Scientist: The target is an HTH LytTR-type domain-containing protein from Bacteroidales, possibly just one domain of it: MKQLLIIQNGSTEMMRLAFDEILYIRSDGNYCVMTLSNGEEIQLWMSLKAITELIDQQMRQQEIVFVRVGKQYVLNLHYISRIDTKKDQLSLWRKELSQKIVLDSISHKALQLLEEGIK

The starting binder is this nanobody: EVQLVESGGGLVQPGRSLTLSCAASGFNVRINIMGWYRQAPGKQRELVALIRLNLILYADSVKGRFTISRDNAKNSIYLQMNSLRPEDTALYYCAKSRGVAFNLDNPVFDYWGQGTQVTVSS

Predicted complex (target, then binder):
Amino acid sequence: MKQLLIIQNGSTEMMRLAFDEILYIRSDGNYCVMTLSNGEEIQLWMSLKAITELIDQQMRQQEIVFVRVGKQYVLNLHYISRIDTKKDQLSLWRKELSQKIVLDSISHKALQLLEEGIK
Amino acid sequence: EVQLVESGGGLVQPGRSLTLSCAASGFNVRINIMGWYRQAPGKQRELVALIRLNLILYADSVKGRFTISRDNAKNSIYLQMNSLRPEDTALYYCAKSRGVAFNLDNPVFDYWGQGTQVTVSS
Repeated sequence: MKQLLIIQNGSTEMMRLAFDEILYIRSDGNYCVMTLSNGEEIQLWMSLKAITELIDQQMRQQEIVFVRVGKQYVLNLHYISRIDTKKDQLSLWRKELSQKIVLDSISHKALQLLEEGIK
Repeated sequence: EVQLVESGGGLVQPGRSLTLSCAASGFNVRINIMGWYRQAPGKQRELVALIRLNLILYADSVKGRFTISRDNAKNSIYLQMNSLRPEDTALYYCAKSRGVAFNLDNPVFDYWGQGTQVTVSS
């Protein structure tokens, strides 16, 4: 049975989703946007810090590796499909996506560290 | 309660090898971000190596000479230090960070051991 993340999103929305459905989370000011493996985006009325703490509290089996990069991203390492240290781009992809997702605001050093560490 | 206990430090001659151990309790080393830091007198603490699952990173100054590893059955991490140099002389710390809160650009470790001294000299 998949582990579920339970999120109370603001006052009006409760969500249950599997941890392996989370492709990445990006900060957007005082809130963040979670992108699911099917490309669906969910706006979370909480900070990136808050959602990372919620994940840490609820995730008991941590075979899924999330990593925070800079102030803007939490990435699911499983879905990294490409790292390009010349263009300073990182791509996330899964078969349910119609297009790959390209992130270009990750520091060169962080991209080098990810490339060296994932292999 | 989280505890980290380093061992294996000592006095060694340049060019020799030393293995540091860090025994952990209160959490599972396999799924946490674990690291080795060192601090020489008068210098800032610096990252030596870290490990989480299949993610392994080294400081440039130790690449090719040091190897971090993990033994899940003993709930321990190790630092194999080969070709030791006098500039490797430092107090070496084992450290643990929380999972998703870990930031590659600004790593923050929440728990630290007491340290084990490594001295490389004739």

Where do they meet?

Colleague: Numbering each chain sequentially, without an antibody scheme, the binder's CDR3 lies against the target's strand from Phe66 to Val69 and the helix carrying Thr52 and Asp56. CDR2 covers the target's Val65, Leu113 and Gly117, while CDR1 reaches its loop at Gln62 and Glu63. All the structures and outcomes here are computed predictions, not measurements.

Scientist: What does isoleucine in place of Phe102 do in the binder's CDR3?

Colleague: It comes out far ahead of the start in the prediction and becomes the running best. Phenylalanine only grazes the target's Arg68, whereas Ile102 forms backbone hydrogen bonds with Phe66 and Arg68. A beta-branched residue may help the loop pair with that strand. The binder's Arg52 also shifts its hydrogen bonding from the target's Phe66 to Gln62 and Ile64, and framework Asp60 gains a salt bridge to the target's Lys109.

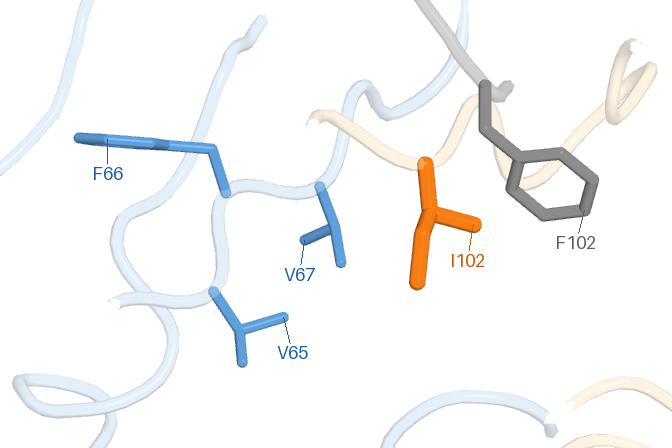
Isoleucine (orange) in place of Phe102 (gray), with the target's Val65, Phe66 and Val67 in blue. Throughout, dashed lines are the polar contacts of just the one model drawn; the description keeps to bonds found in a majority of the models.

Scientist: And glutamine in place of Ile56, in CDR2?

Colleague: That candidate underperforms the running best in silico, so isoleucine stays. Both make the same backbone hydrogen bond with the target's Gly117, so the contacts leave the drop unexplained.

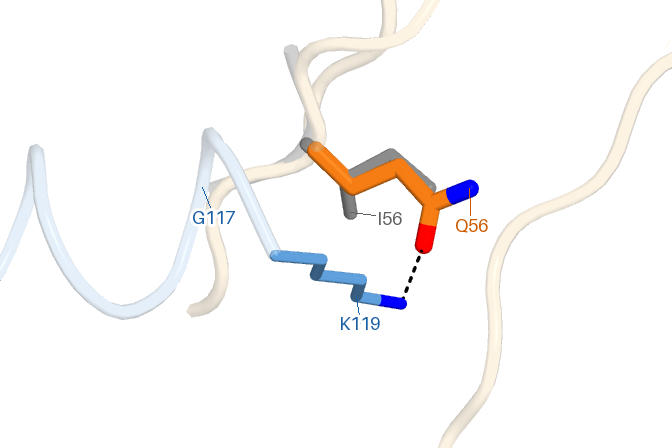
Glutamine in place of Ile56, beside the target's Gly117 and Lys119.

Scientist: How about phenylalanine in place of Ile31, in CDR1?

Colleague: It is expected to enhance affinity greatly and is carried forward. Isoleucine rests against the target's Gln61, while the ring reaches Gln62 too, plausibly because its broad face covers more of that loop. CDR2 also gains packing, with Arg52 and Leu55 meeting the target's Val65, and Leu55 its Ile118.

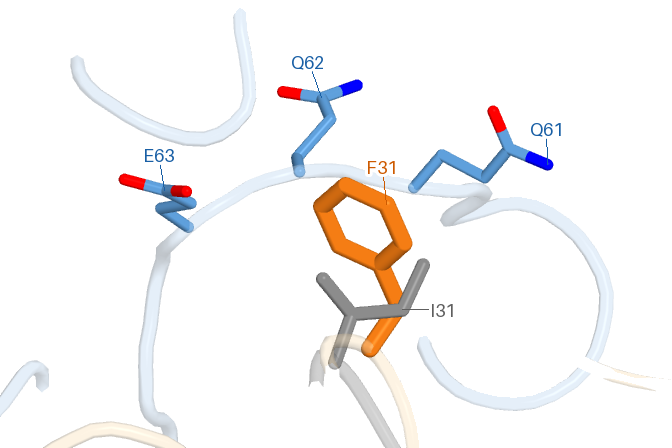
Phenylalanine in place of Ile31, with the target's Gln61, Gln62 and Glu63.

Scientist: What happens with aspartate in place of Asn103, in CDR3?

Colleague: The prediction is about level, so asparagine remains. Aspartate settles against the target's Arg68, which asparagine only brushes, but bringing opposite charges together yields no clear advantage here.

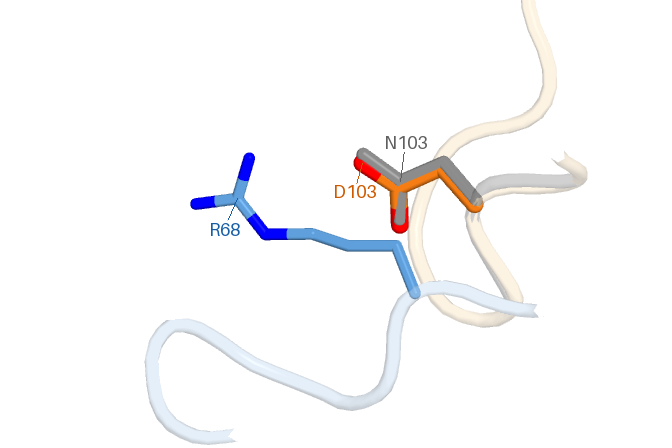
Aspartate in place of Asn103, near the target's Arg68.

Scientist: Suppose CDR2 has valine in place of Ile56?

Colleague: That is predicted to be tolerated, without displacing the running best. The backbone bond to the target's Gly117 survives, though packing against Lys119 goes. Since valine passes where glutamine falls short, this position may prefer a nonpolar, beta-branched side chain.

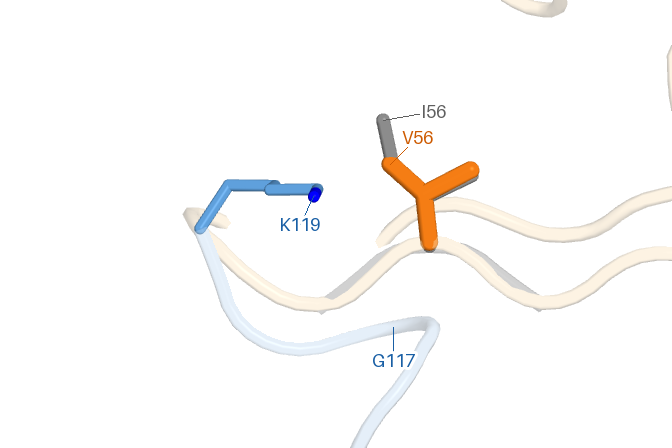
Valine in place of Ile56, with the target's Gly117 and Lys119.

Scientist: And proline in place of Arg52, in the same loop?

Colleague: It is far inferior by the score and is dropped. Arginine hydrogen-bonds to the target's backbone at Gln62 and Ile64 and leans on Val65, whereas proline hardly reaches Val65. The salt bridge from the binder's Arg30 to the target's Glu63 disappears too, suggesting that proline's rigid backbone disturbs the surrounding interface.

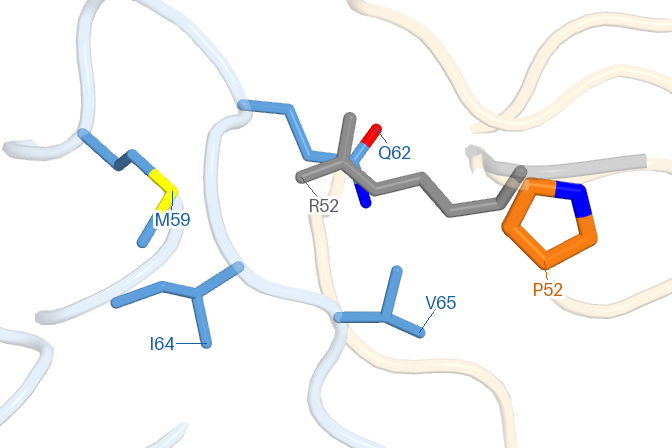
Proline in place of Arg52, with the target's Met59, Gln62, Ile64 and Val65.

Scientist: What about arginine in place of Tyr58, also in CDR2?

Colleague: It roughly ties in silico, and tyrosine is kept. Tyrosine has no stable target contact and arginine merely skims the target's Leu113, so the position seems peripheral.

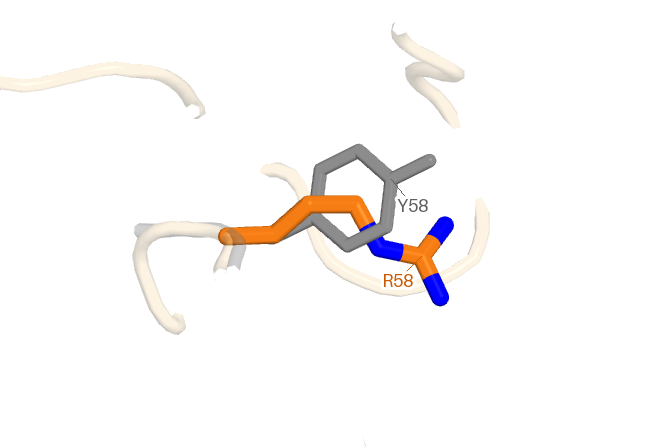
Arginine in place of Tyr58, with no target residue near enough to draw.

Scientist: How does tyrosine in place of Ala101 fare in CDR3?

Colleague: It is predicted to be severely damaging and is set aside. Alanine touches the target's Phe66 and hydrogen-bonds through its backbone to Asp56. Tyrosine touches Thr52, Asp56, Phe66 and Arg68 but loses that bond, and the binder's Val100 leaves the target's Ile55. The ring is probably too bulky for the loop to seat properly.

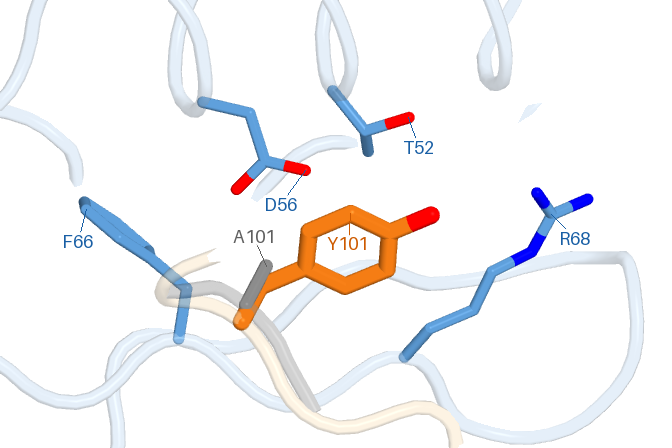
Tyrosine in place of Ala101, among the target's Thr52, Asp56, Phe66 and Arg68.

Scientist: And lysine in place of Arg30, in CDR1?

Colleague: Predicted affinity hardly moves, so arginine stays. Either positive side chain can form the salt bridge with the target's Glu63.

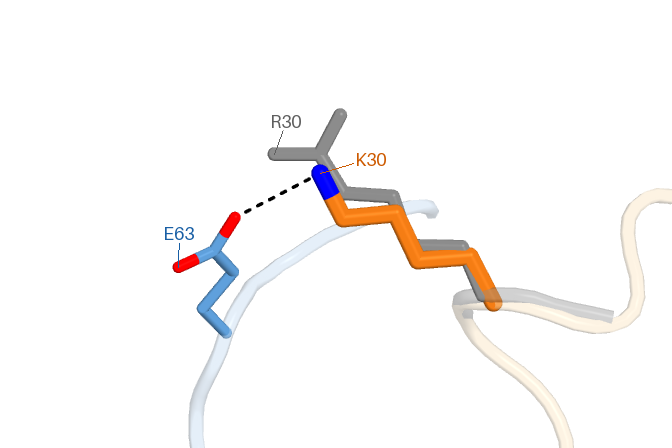
Lysine in place of Arg30, beside the target's Glu63.

Scientist: What does valine in place of Ala101 do in CDR3?

Colleague: It outperforms the running best in silico and is carried forward with Ile102 and Phe31. Valine keeps alanine's backbone bond to the target's Asp56 and its contact with Phe66, and adds packing against Thr52, Ile55, Asp56 and Val67. It appears to fill a largely nonpolar space between helix and strand that cannot comfortably take tyrosine.

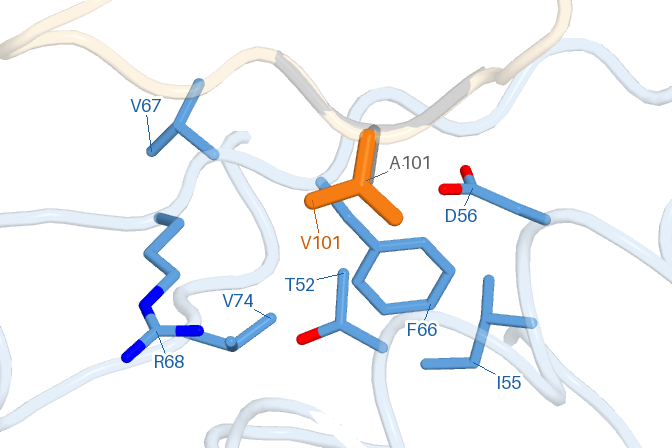
Valine in place of Ala101, among target residues including Thr52, Ile55, Asp56, Phe66 and Val67.

Scientist: How about valine in place of Leu55, in CDR2?

Colleague: The two are comparable by the score, and leucine is retained. The shorter valine still meets the target's Val65 and Gly117 but no longer reaches Leu77 or Ile118. New contacts from CDR1 and CDR3 may compensate.

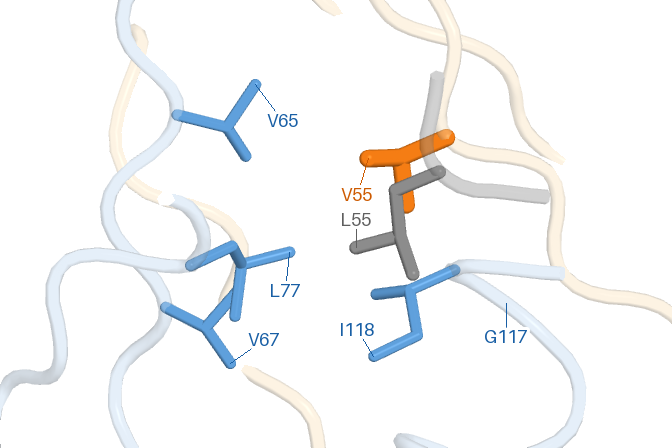
Valine in place of Leu55, with target residues including Val65, Leu77, Gly117 and Ile118.

Scientist: And serine in place of Asn28, in CDR1?

Colleague: That change is predicted to be neutral and is not adopted. Neither residue makes lasting contact with the target.

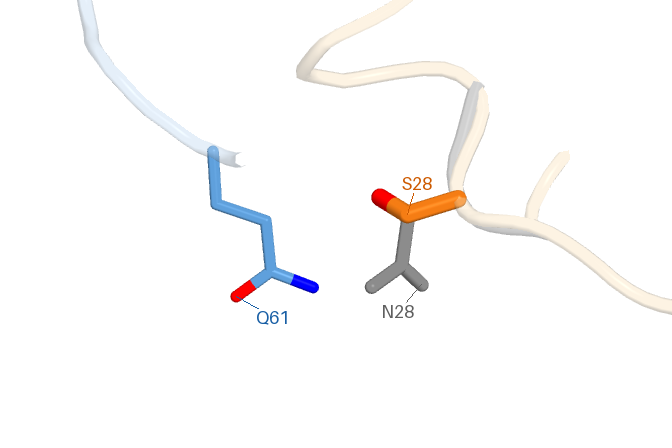
Serine in place of Asn28, with the target's Gln61.

Scientist: What about aspartate in place of Leu104, in CDR3?

Colleague: It comes out far behind in the prediction, so leucine stays. Leucine nestles against the target's Val67, Val69 and Leu114 while its backbone pairs with Arg68. The candidate cannot be placed reliably on the target, so its contacts are unknown, but burying a charge in that hydrophobic patch would likely be costly.

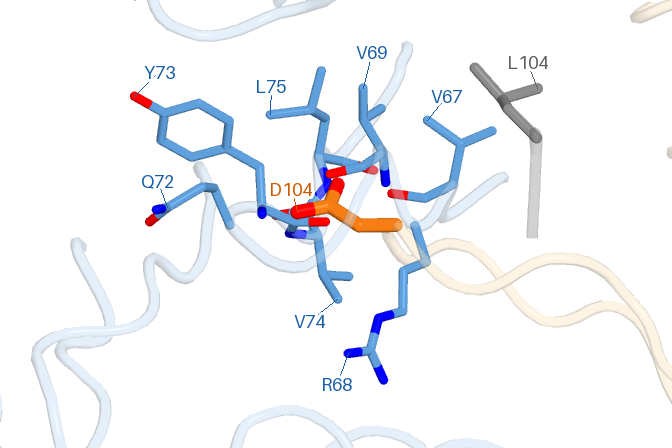
Aspartate in place of Leu104, overlaid on the earlier design's pose, with target residues including Val67, Arg68 and Val69.

Scientist: Suppose that loop has glutamate in place of Asn103?

Colleague: It performs much like the running best in silico and is not kept. Glutamate lies against the target's Arg68, which asparagine scarcely meets. As with aspartate, the closer contact brings no evident benefit.

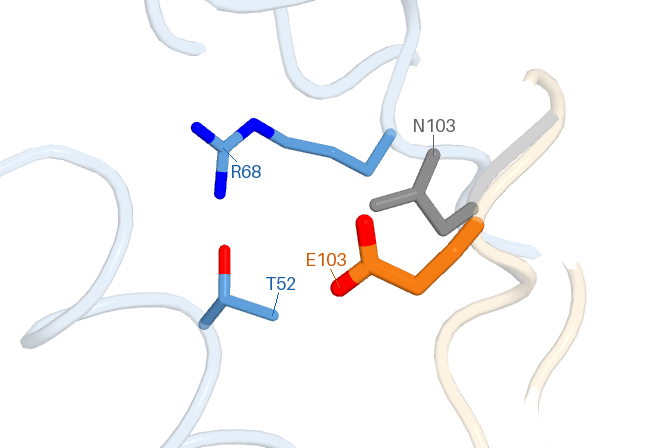
Glutamate in place of Asn103, with the target's Thr52 and Arg68.

Scientist: And tyrosine in place of Phe31, in CDR1?

Colleague: It is predicted to be tolerated, with no gain, so phenylalanine remains. Both rings rest on the target's Gln61, and the added hydroxyl seems to contribute little.

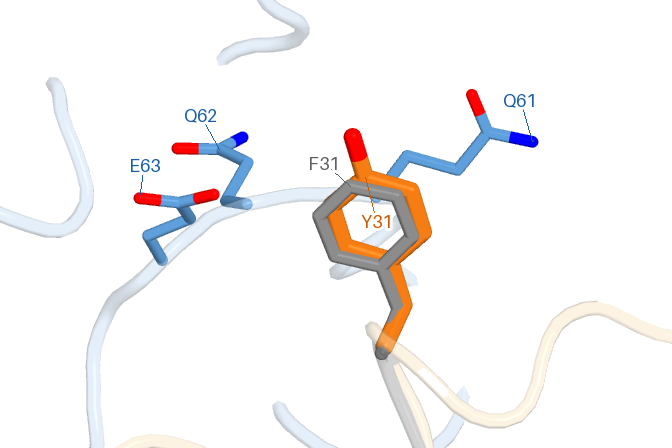
Tyrosine in place of Phe31, near the target's Gln61, Gln62 and Glu63.

Scientist: How does glycine in place of Asn54 fare in CDR2?

Colleague: It comes out about even in the prediction, leaving the running best as it is. Asparagine has a backbone hydrogen bond with the target's Lys119, while glycine only grazes Gly117 and Ile118. That bond therefore looks dispensable.

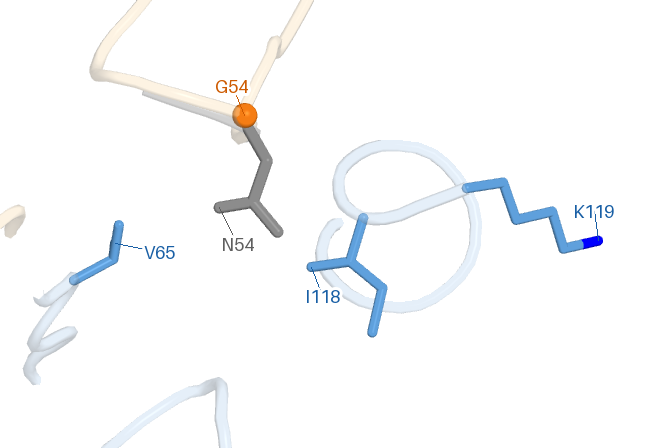
Glycine in place of Asn54, with the target's Val65, Ile118 and Lys119.

Scientist: What does phenylalanine in place of Arg30 do in CDR1?

Colleague: Expected affinity is essentially unchanged, and arginine is kept. Packing against the target's Glu63 replaces the salt bridge, suggesting that a positive charge is optional here.

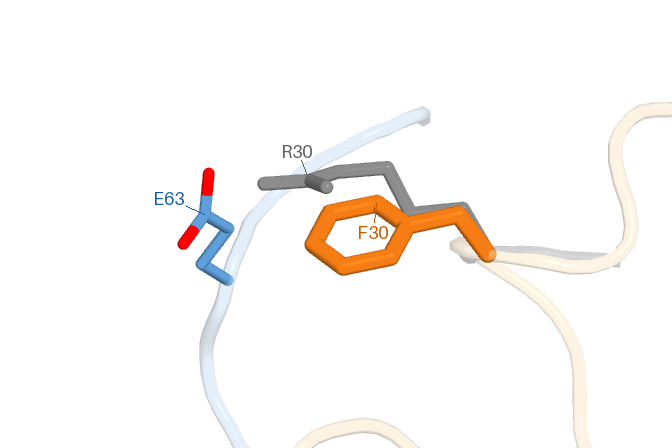
Phenylalanine in place of Arg30, beside the target's Glu63.

Scientist: And lysine in place of Arg52, in CDR2?

Colleague: It is on a par by the score, so arginine stays. Lysine gives up the hydrogen bonds to the target's Gln62 and Ile64 and lies against Val65. Losing those bonds is thus unlikely to explain proline's result by itself.

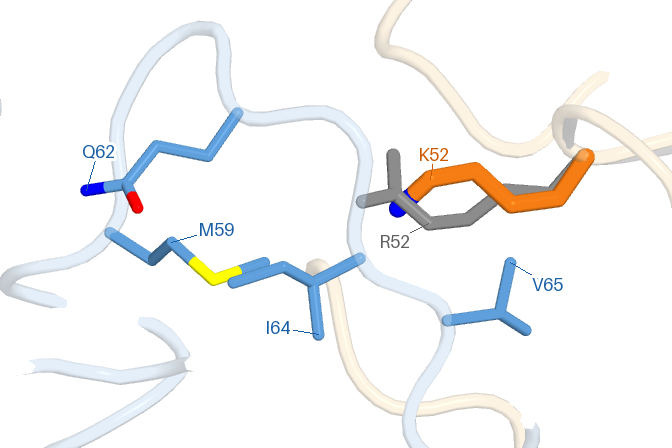
Lysine in place of Arg52, with the target's Met59, Gln62, Ile64 and Val65.

Scientist: Which candidate is best overall?

Colleague: The one combining Phe31, Val101 and Ile102, which is far superior to the start by the score and has a confidently modelled interface: EVQLVESGGGLVQPGRSLTLSCAASGFNVRFNIMGWYRQAPGKQRELVALIRLNLILYADSVKGRFTISRDNAKNSIYLQMNSLRPEDTALYYCAKSRGVVINLDNPVFDYWGQGTQVTVSS

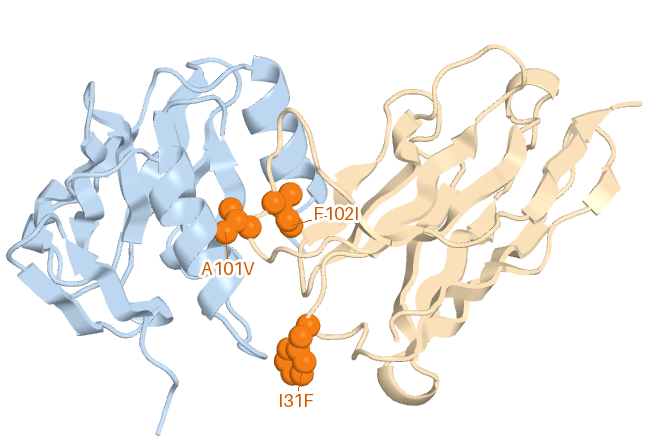
The whole final complex, with the target pale blue, the binder pale orange and side chains that differ from the start as orange spheres.

Scientist: So what does this target want from a binder?

Colleague: The predictions favor a CDR3 that pairs its backbone with the target's Phe66 and Arg68 and hydrogen-bonds to Asp56. Its preferred side chains are aliphatic: compact valine at 101, isoleucine at 102, and leucine at 104 against the hydrophobic patch. They also favor an aromatic ring at binder position 31, beside the target's Gln61. In CDR2, they accept arginine or lysine at 52 and branched nonpolar residues at 55 and 56.

Binder positions 28, 30, 54, 58 and 103 look permissive for the changes considered. The predictions argue against a bulky ring at 101, a negative charge at 104, proline at 52 and, less strongly, glutamine at 56.